# A minibinder against a Sel1 repeat protein from Morganellaceae

The binder covered a surface of helices and adjoining loops on a Sel1 repeat-containing protein from Morganellaceae, where aromatic and aliphatic side chains lay among polar and charged ones. Every structure and binding outcome described here came from computation, with nothing measured experimentally.

Target sequence: MNIFIIKNNRIAFISLFLFLFQPIPSYSESPNKCFAGTKSFTVCESLAKQGDDEALLTLGYLYEAGLGVEKNTVAAEKIYQNLADKNNKEGFNLLARLKATQGKKEEAIRLYQKAIDLGSSAALYNLGIL

Starting binder sequence: MSEEIKELAAEIRFKVLRLGNSEKDLRELKELTEELKELVEESDDVDEDDKYLIEVGEEIVEEMEEYHKKQKKKKQ

Modelled complex:
């Protein structure tokens, strides 16, 4: 039994068949990469409209930071809340961080805990530095 | 230049807010932090919070490097 097949069987077939056609790794090919210089808001908005929740999360941060769009923490909060309502762990994580920046420490802790319960290691770290 | 710094700082902040503990996360944060440091050195007009972010990024990278070094020793 080939252990390589059990753990990385697609890589083994890709090595044999697609070796000549293997795509070159590209940092610009990330499906969740919204940070595109001056086009970040436009790219991120387009991806979010296609149902990419990672892009939606990033779009919320672009609103919070005012990057390529007028700063709008209300819009950012609505986006993070929408994701949290869908049990997205990073929606809870970023909503908690936004609440912490507003001085709402107890609310932030509760929201971080929800993200941790959903498996967010980032929320665990963020709570620890709060 | 100022806009470039603000974009990179925002990317770093977003990365940190969602940071996992993978070697990919370490590599990406390290590269972004080094890039910000280079841009800041070339600019006169940098927000103090963005300058401080370099220190934050470098500290986190150091902690992540120690974490991965410790994990490799456990496997050996």
């Amino acid at each position: 039994m080939n252990i390589f097949i059990i753990k990385n069987n697609r890589i083994a077939f890709i090595s044999l068949f697609l070796f000549l056609f293997q795509p070159i790794p590209s940092y610009s090919e990330s499906p969740n990469k919204c940070f595109a210089g001056t086009k970040s808001f436009t790219v991120c908005e387009s991806l979010a409209k296609q149902g990419d929740d990672e892009a939606l999360l990033t779009l919320g941060y672009l609103y919070e930071a005012g990057l390529g769009v007028e700063k709008n923490t209300v819009a950012a909060e609505k986006i993070y809340q929408n994701l949290a309502d869908k049990n997205n762990k990073e929606g809870f994580n970023l909503l908690a961080r936004l609440k912490a920046t507003q001085g709402k420490k107890e609310e932030a802790i509760r929201l971080y805990q929800k993200a941790i319960d959903l498996g967010s290691s980032a929320a665990l770290y963020n709570l620890g530095i709060l | 230049m100022s806009e470039e710094i603000k974009e990179l700082a925002a990317e770093i902040r977003f990365k940190v807010l969602r940071l996992g503990n993978s070697e990919k996360d370490l590599r990406e944060l390290k590269e972004l932090t080094e890039e910000l440091k280079e841009l800041v050195e070339e600019s006169d007009d940098v927000d103090e919070d963005d300058k401080y972010l370099i220190e934050v990024g470098e500290e986190i990278v150091e902690e992540m490097e120690e974490y991965h070094k410790k994990q490799k020793k456990k496997k050996q």

At the start, binder helix 1 supplied the interface. Its F14 lay against a largely hydrophobic patch of target F35, L57, T58, Y61 and L94, flanked along the helix by E7 and E11 on one side and by L17 and R18 on the other. Each candidate was made from, and compared with, the best design up to that point, called the parent sequence.

## Helix 1 and the helices beside it

As a variant of the starting sequence, E35R was a stronger predicted binder. Neither glutamate nor arginine at this helix 2 position held a steady target contact, so direct contacts did not explain the gain. The pose shifted, possibly in response to the reversed charge. The substitution was carried forward.

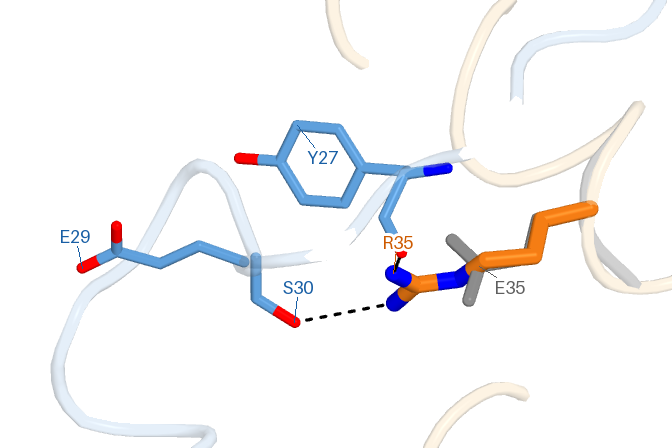
E35R near target Y27, E29 and S30 (blue), with the old side chain gray, the new one orange and the old binder laid onto the new pose. These views use one predicted model apiece and draw its polar contacts as dashes; the description keeps to bonds found in a majority of the models.

Incorporating R13L was predicted to reduce affinity sharply. Binder R13, on helix 1, had only grazed target Y61, yet with leucine the binder could not be placed reliably. So slight a contact did not account for so large a loss. Arginine stayed.

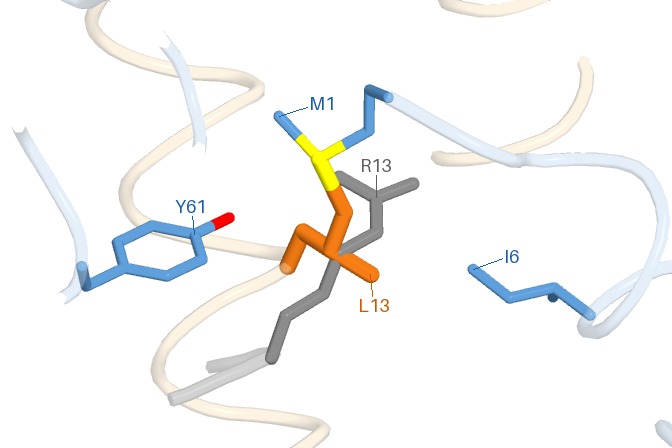
R13L with target M1, I6 and Y61.

The computed effect of E34K on binding was about neutral. This helix 2 position had no steady partner on the target with either charge. The pose moved and binder E7 lost its packing against target L67, at little apparent cost. The parent sequence was kept.

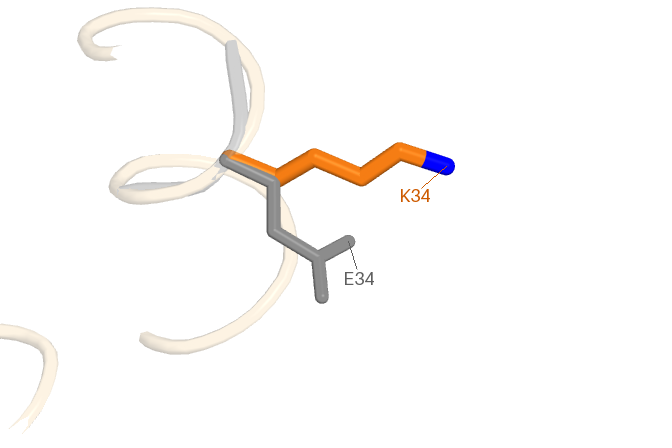
E34K, with the old binder laid onto the new pose and no target residue near enough to draw.

Within the binder, E34N and E55M together left predicted affinity essentially unaltered. These positions, on helices 2 and 3, made no lasting target contact before or after. Binder E7 again left target L67 as the pose shifted, and neither substitution was retained.

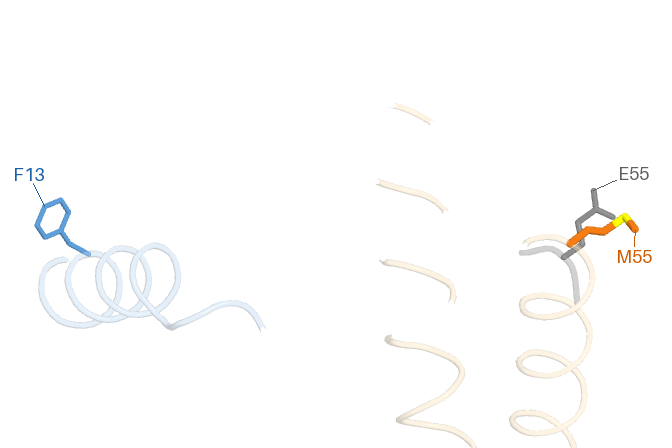
E55M with target F13.

E11M, R18F and L19V together gave a far worse binder in the prediction, with no dependable pose. In the parent sequence, E11 had hydrogen-bonded to target S30 and rested on target F35, while binder R18 had formed a salt bridge with target E54. Binder L19, in the loop after helix 1, had only brushed target S121 and A122. Methionine and phenylalanine could not supply those polar bonds, a possible cause, although no single substitution was isolated. All were discarded.

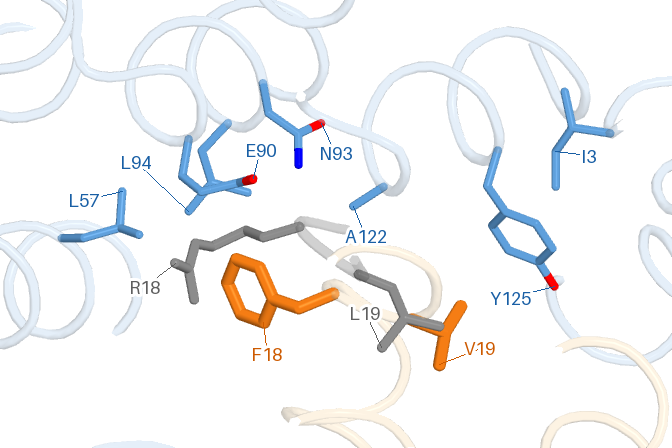
R18F and L19V with target L57, E90, N93, L94, A122 and Y125.

## The contact face of helix 1 and the following loop

As a variant of the parent sequence, E7Y was modelled as a stronger binder. The glutamate, early in helix 1, had hydrogen-bonded to target S40 and the backbone of A36 and G37, while touching F35, G37 and L67. Tyrosine gave up those bonds and lay against target G37, T38, S40 and L67. A broad ring probably suited this surface, where glycine leaves the backbone accessible. In the shifted pose, binder R18 also gained a salt bridge to target E90. The candidate became the parent sequence.

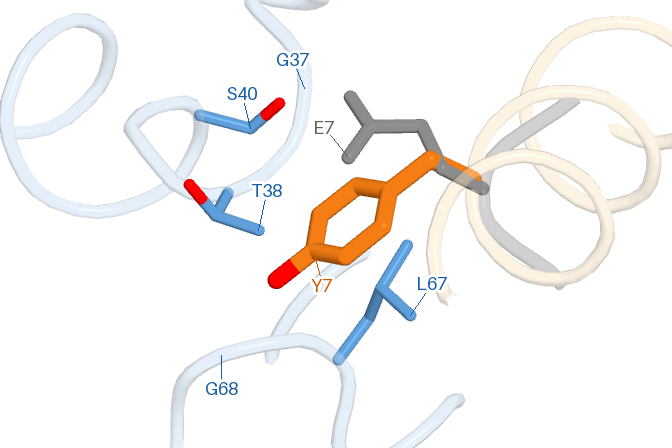
E7Y with target G37, T38, S40, L67 and G68, the old binder superposed on the new pose.

Incorporating F14W reduced predicted affinity. Tryptophan kept the phenylalanine's contacts with target F35, L57, T58, Y61 and L94 and added a hydrogen bond to N32. The pose shifted, giving binder A10 a backbone hydrogen bond to target Y61 and bringing binder L19 onto target Y125, while binder Y7 left target S40. The larger ring may have displaced the helix enough to outweigh the new contacts. Phenylalanine was retained.

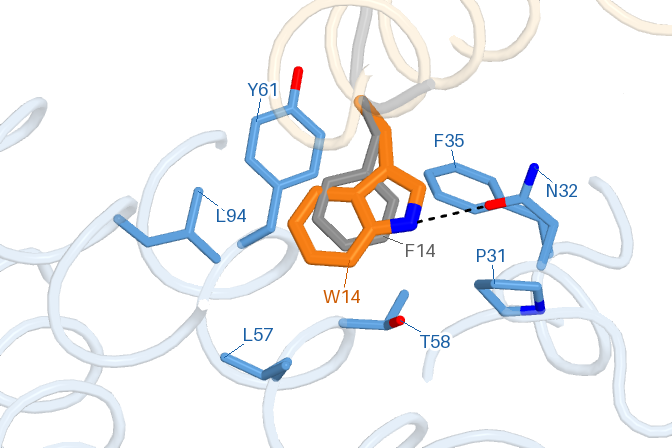
F14W among target N32, F35, L57, T58, Y61 and L94.

The effect of V16I with N21K on predicted binding was favorable. Binder position 16, on helix 1, had no steady contact with either side chain. In the loop, lysine reached target S121, where asparagine had held no regular partner. The pose moved and binder R18 lost its salt bridge to target E90. The longer lysine may have helped, but its contribution was not separated from that of isoleucine. Both were carried forward.

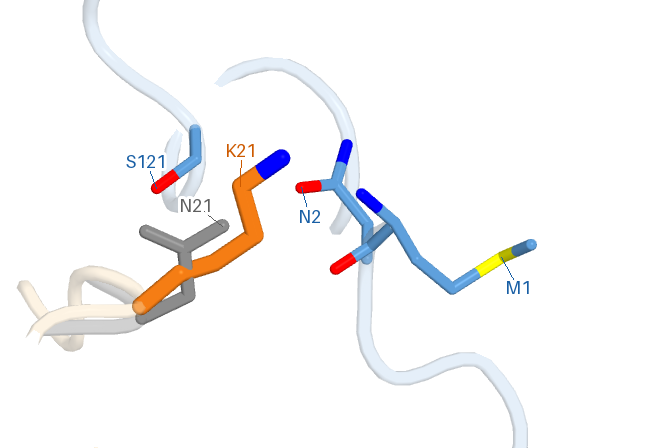
N21K with target M1, N2 and S121, the old binder laid onto the new pose.

Within the binder, F14H with R35E greatly decreased computed affinity. Histidine stayed against target F35, T58 and Y61 and hydrogen-bonded to T58, but lost L57 and L94. Binder R35 had just grazed target E29, glutamate found no steady partner, and binder L32 left target P31 as the pose changed. A polar ring probably suited the hydrophobic patch poorly, although R35E also undid an earlier gain. Neither was kept.

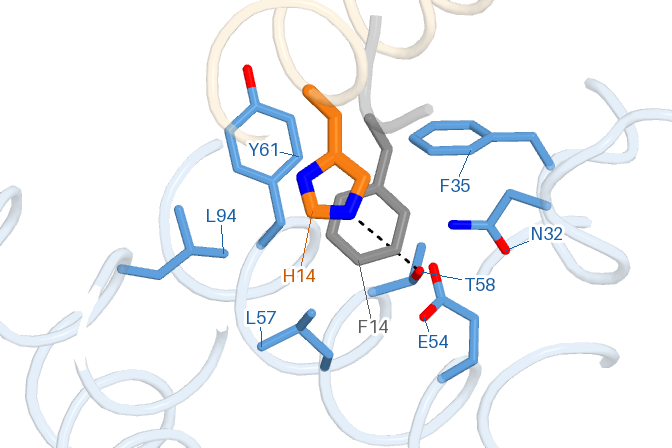
F14H among target F35, L57, T58, Y61 and L94.

I12L, R18T and E31I together gave a better predicted binder. On helix 1, position 12 remained without steady contact, while threonine at 18 exchanged the arginine's salt bridge to target E54 and packing against L57 and E90 for contact with L94. On helix 2, position 31 lost its contact with target I24. The pose shifted and binder L19 formed a backbone-to-backbone hydrogen bond with target A122. A shorter residue at 18 may have let the loop settle, though the gain belonged to the whole set. All three entered the parent sequence.

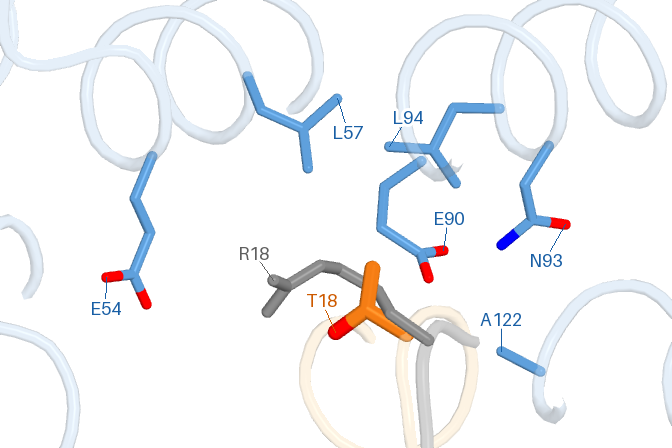
R18T with target E54, L57, E90, L94 and A122.

As a variant of that parent sequence, F14L was predicted to bind about equally well. Leucine kept target F35, T58 and Y61 but no longer reached L57. Binder E11 gained a hydrogen bond to the backbone of target N32, and binder T18 met target E90. This suggested that moderate size and hydrophobicity mattered more here than aromaticity. The parent sequence kept phenylalanine.

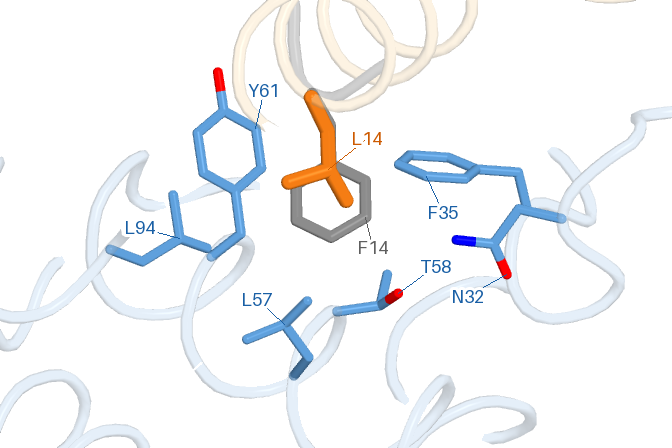
F14L among target N32, F35, L57, T58, Y61 and L94.

## The flanks of the hydrophobic patch

Incorporating Y7N and E28I lowered modelled affinity substantially. Asparagine touched only target G37, giving up the tyrosine's contacts with T38, S40 and L67. Binder position 28, on helix 2, rested against target P31 with either side chain. The contacts pointed to the missing ring as the likelier cause, without excluding a cost from isoleucine. The candidate was dropped.

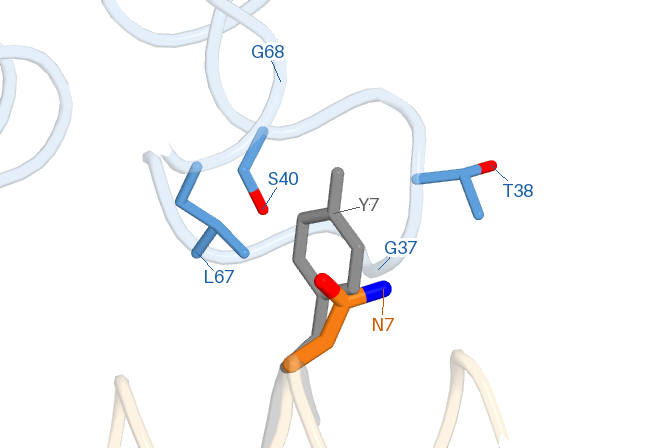
Y7N with target G37, T38, S40, L67 and G68.

The combined effect of L17E, E28Q and R35D on predicted binding was detrimental. Glutamate at binder position 17 kept the backbone hydrogen bonds to target N93 and N126 and added a salt bridge to R97, but lost the leucine's packing against Y61. Binder Q28 still met target P31, whereas aspartate at 35 lost the packing and backbone hydrogen bond that arginine by then made with target Y27. As the pose shifted, binder E11 also lost its bond to target S30. The new salt bridge apparently did not repay these losses, and the parent sequence stood.

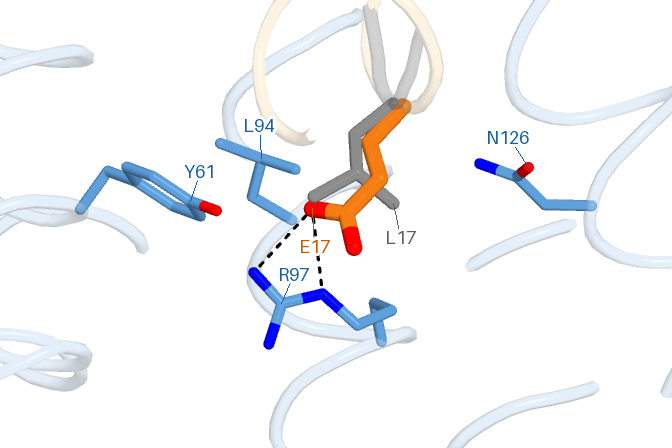
L17E with target Y61, L94, R97 and N126.

Within the binder, R13L, L19Y and E28D together decreased predicted affinity by a wide margin. Position 13 still skimmed target Y61, and position 28 still touched target P31. Tyrosine at 19 kept the backbone bond with target A122 and packed against it, but the leucine's backbone bond to target S121 disappeared. Binder A10 gained a backbone hydrogen bond to target Y61. These modest changes explained little, though the earlier result for R13L alone made it a suspect. None was carried forward.

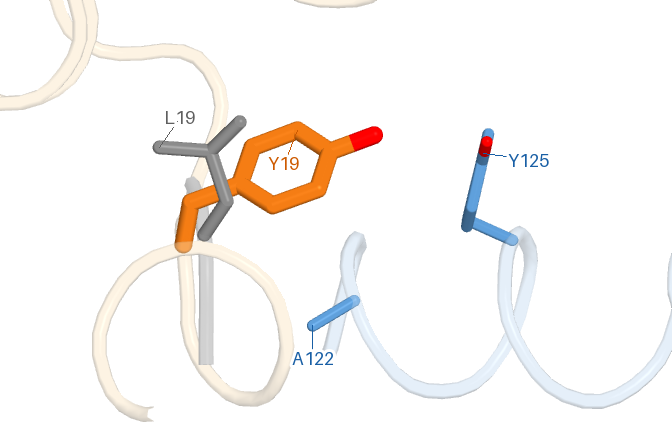
L19Y with target A122 and Y125.

E11D, L17I and L19Y together made a much worse binder in the model. The shorter aspartate lost the glutamate's contacts with target S30 and F35. In a shifted pose, binder I17 lay against target F35, T58 and Y61, and its backbone bonded to R97 in place of N93 and N126. Binder Y19 packed against target A122 and Y125, its backbone also bonding to R97 in place of S121 and A122, while binder T18 gained target E90. This rearrangement of hydrogen bonds may have been costly, but it could not be assigned to one substitution. The set was discarded.

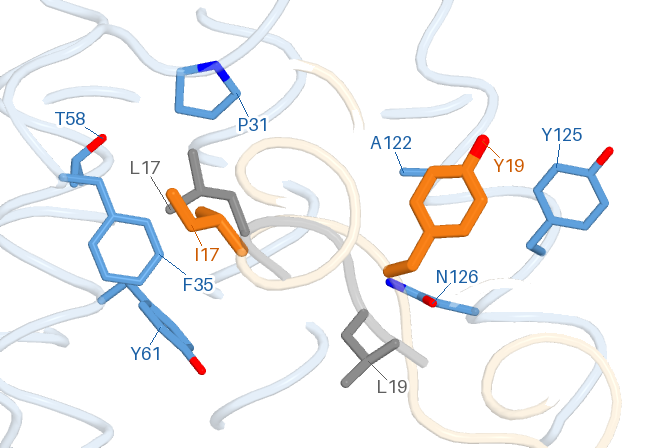
L17I and L19Y with target F35, T58, Y61, A122, Y125 and N126, the old binder superposed on the new pose.

## The ends of helix 1, and helix 3

As a variant of the parent sequence, Y7E was a weaker predicted binder. The restored glutamate touched only target G37, losing T38, S40 and L67 without recovering its earlier hydrogen bonds. Binder K6 also came away from target L67. This isolated reversal supported the inference that broad coverage by the ring was valuable, and tyrosine stayed.

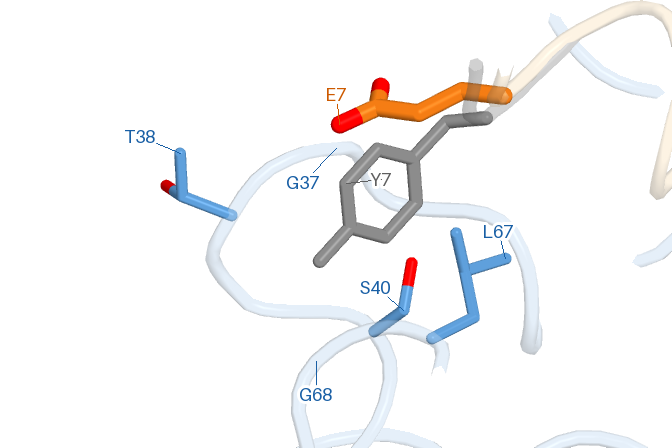
Y7E with target G37, T38, S40, L67 and G68.

Incorporating E11R cut computed affinity steeply. Arginine still lay against target F35 but lacked the hydrogen bond to S30, and the shifted pose separated binder L32 from target P31. Glutamate's charge and reach may both have mattered, which was consistent with the candidates that had carried methionine or aspartate here alongside other substitutions. Glutamate was kept.

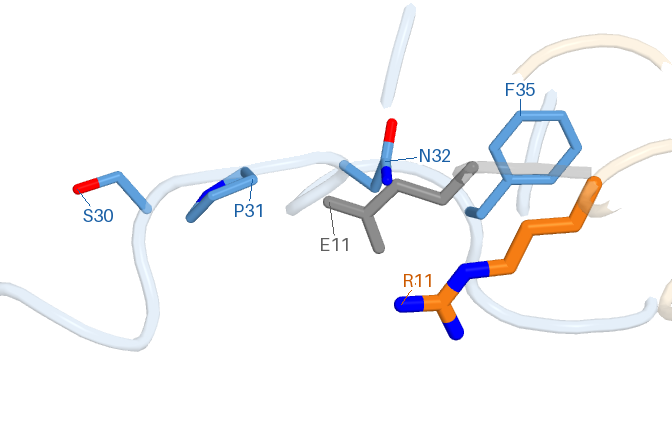
E11R with target S30, P31, N32 and F35.

The effect of K6R with L19M on modelled binding was roughly neutral. Arginine, early in helix 1, leaned on target L67 as lysine had, both having long aliphatic stems. Methionine only skimmed target S121 and A122 in a shifted pose, without the leucine's backbone hydrogen bonds, which suggested that those bonds were dispensable. The parent sequence was unchanged.

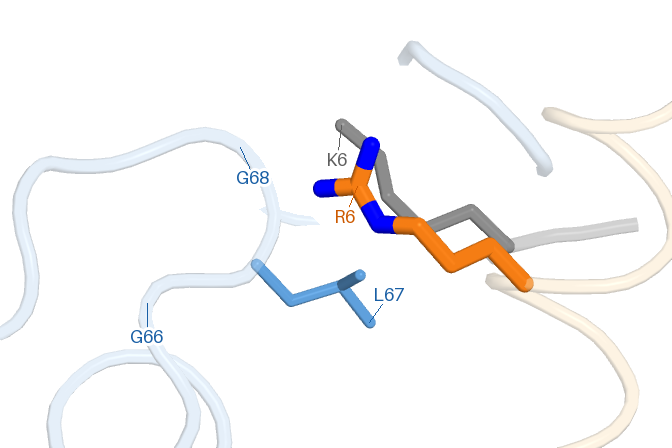
K6R with target G66, L67 and G68.

Within the binder, E65K did not appreciably alter predicted affinity. Neither side chain at this helix 3 position engaged the target, which probably explained the tolerance of a charge reversal. The substitution was not adopted.

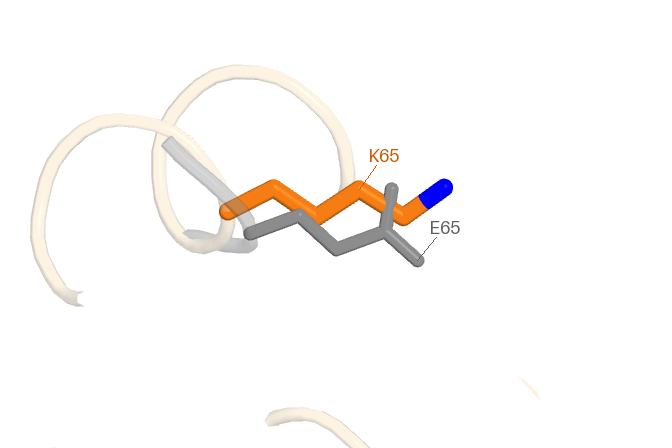
E65K, with no target residue close enough to draw.

## The whole interface

The best design was the parent sequence established by I12L, R18T and E31I, which also carried E35R, E7Y, V16I and N21K. It was predicted to bind far better than the start, with a confidently modelled interface.

Final binder sequence: MSEEIKYLAAELRFKILTLGKSEKDLRELKILTERLKELVEESDDVDEDDKYLIEVGEEIVEEMEEYHKKQKKKKQ

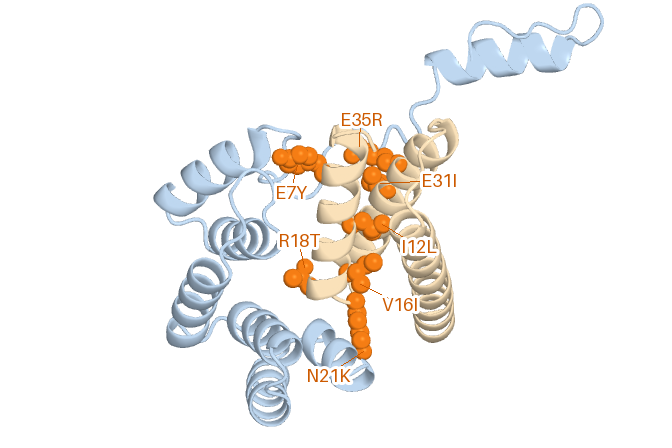
The final complex, with the target pale blue, the binder pale orange and the side chains that differ from the start shown as orange spheres.

The predictions favored an interface carried by binder helix 1: tyrosine at 7 spread over target G37, T38, S40 and L67, glutamate at 11 reaching target S30, and phenylalanine or leucine at 14 against target F35, T58 and Y61. Binder L17 lay against target Y61 and R97, with its backbone bonded to N93 and N126, although its replacements were tested only in combination. On helix 2, the predictions favored arginine at 35, which ended up against target Y27, while binder E28 and L32 covered target P31. Binder T18 and K21, touching target L94 and S121 respectively, were favored as parts of larger sets.

The predictions argued against glutamate at binder position 7, arginine at 11, leucine at 13 and tryptophan at 14. Less certainly, because the evidence came from combinations, they disfavored asparagine at 7, histidine at 14, tyrosine at 19 and replacement of L17. Charge reversals at 34 and 65 made little difference, whereas acidic residues at 35 were best avoided. Overall, well-fitted packing along helix 1, with E11 and R13 preserved, appeared to count for more than additional hydrogen bonds or salt bridges.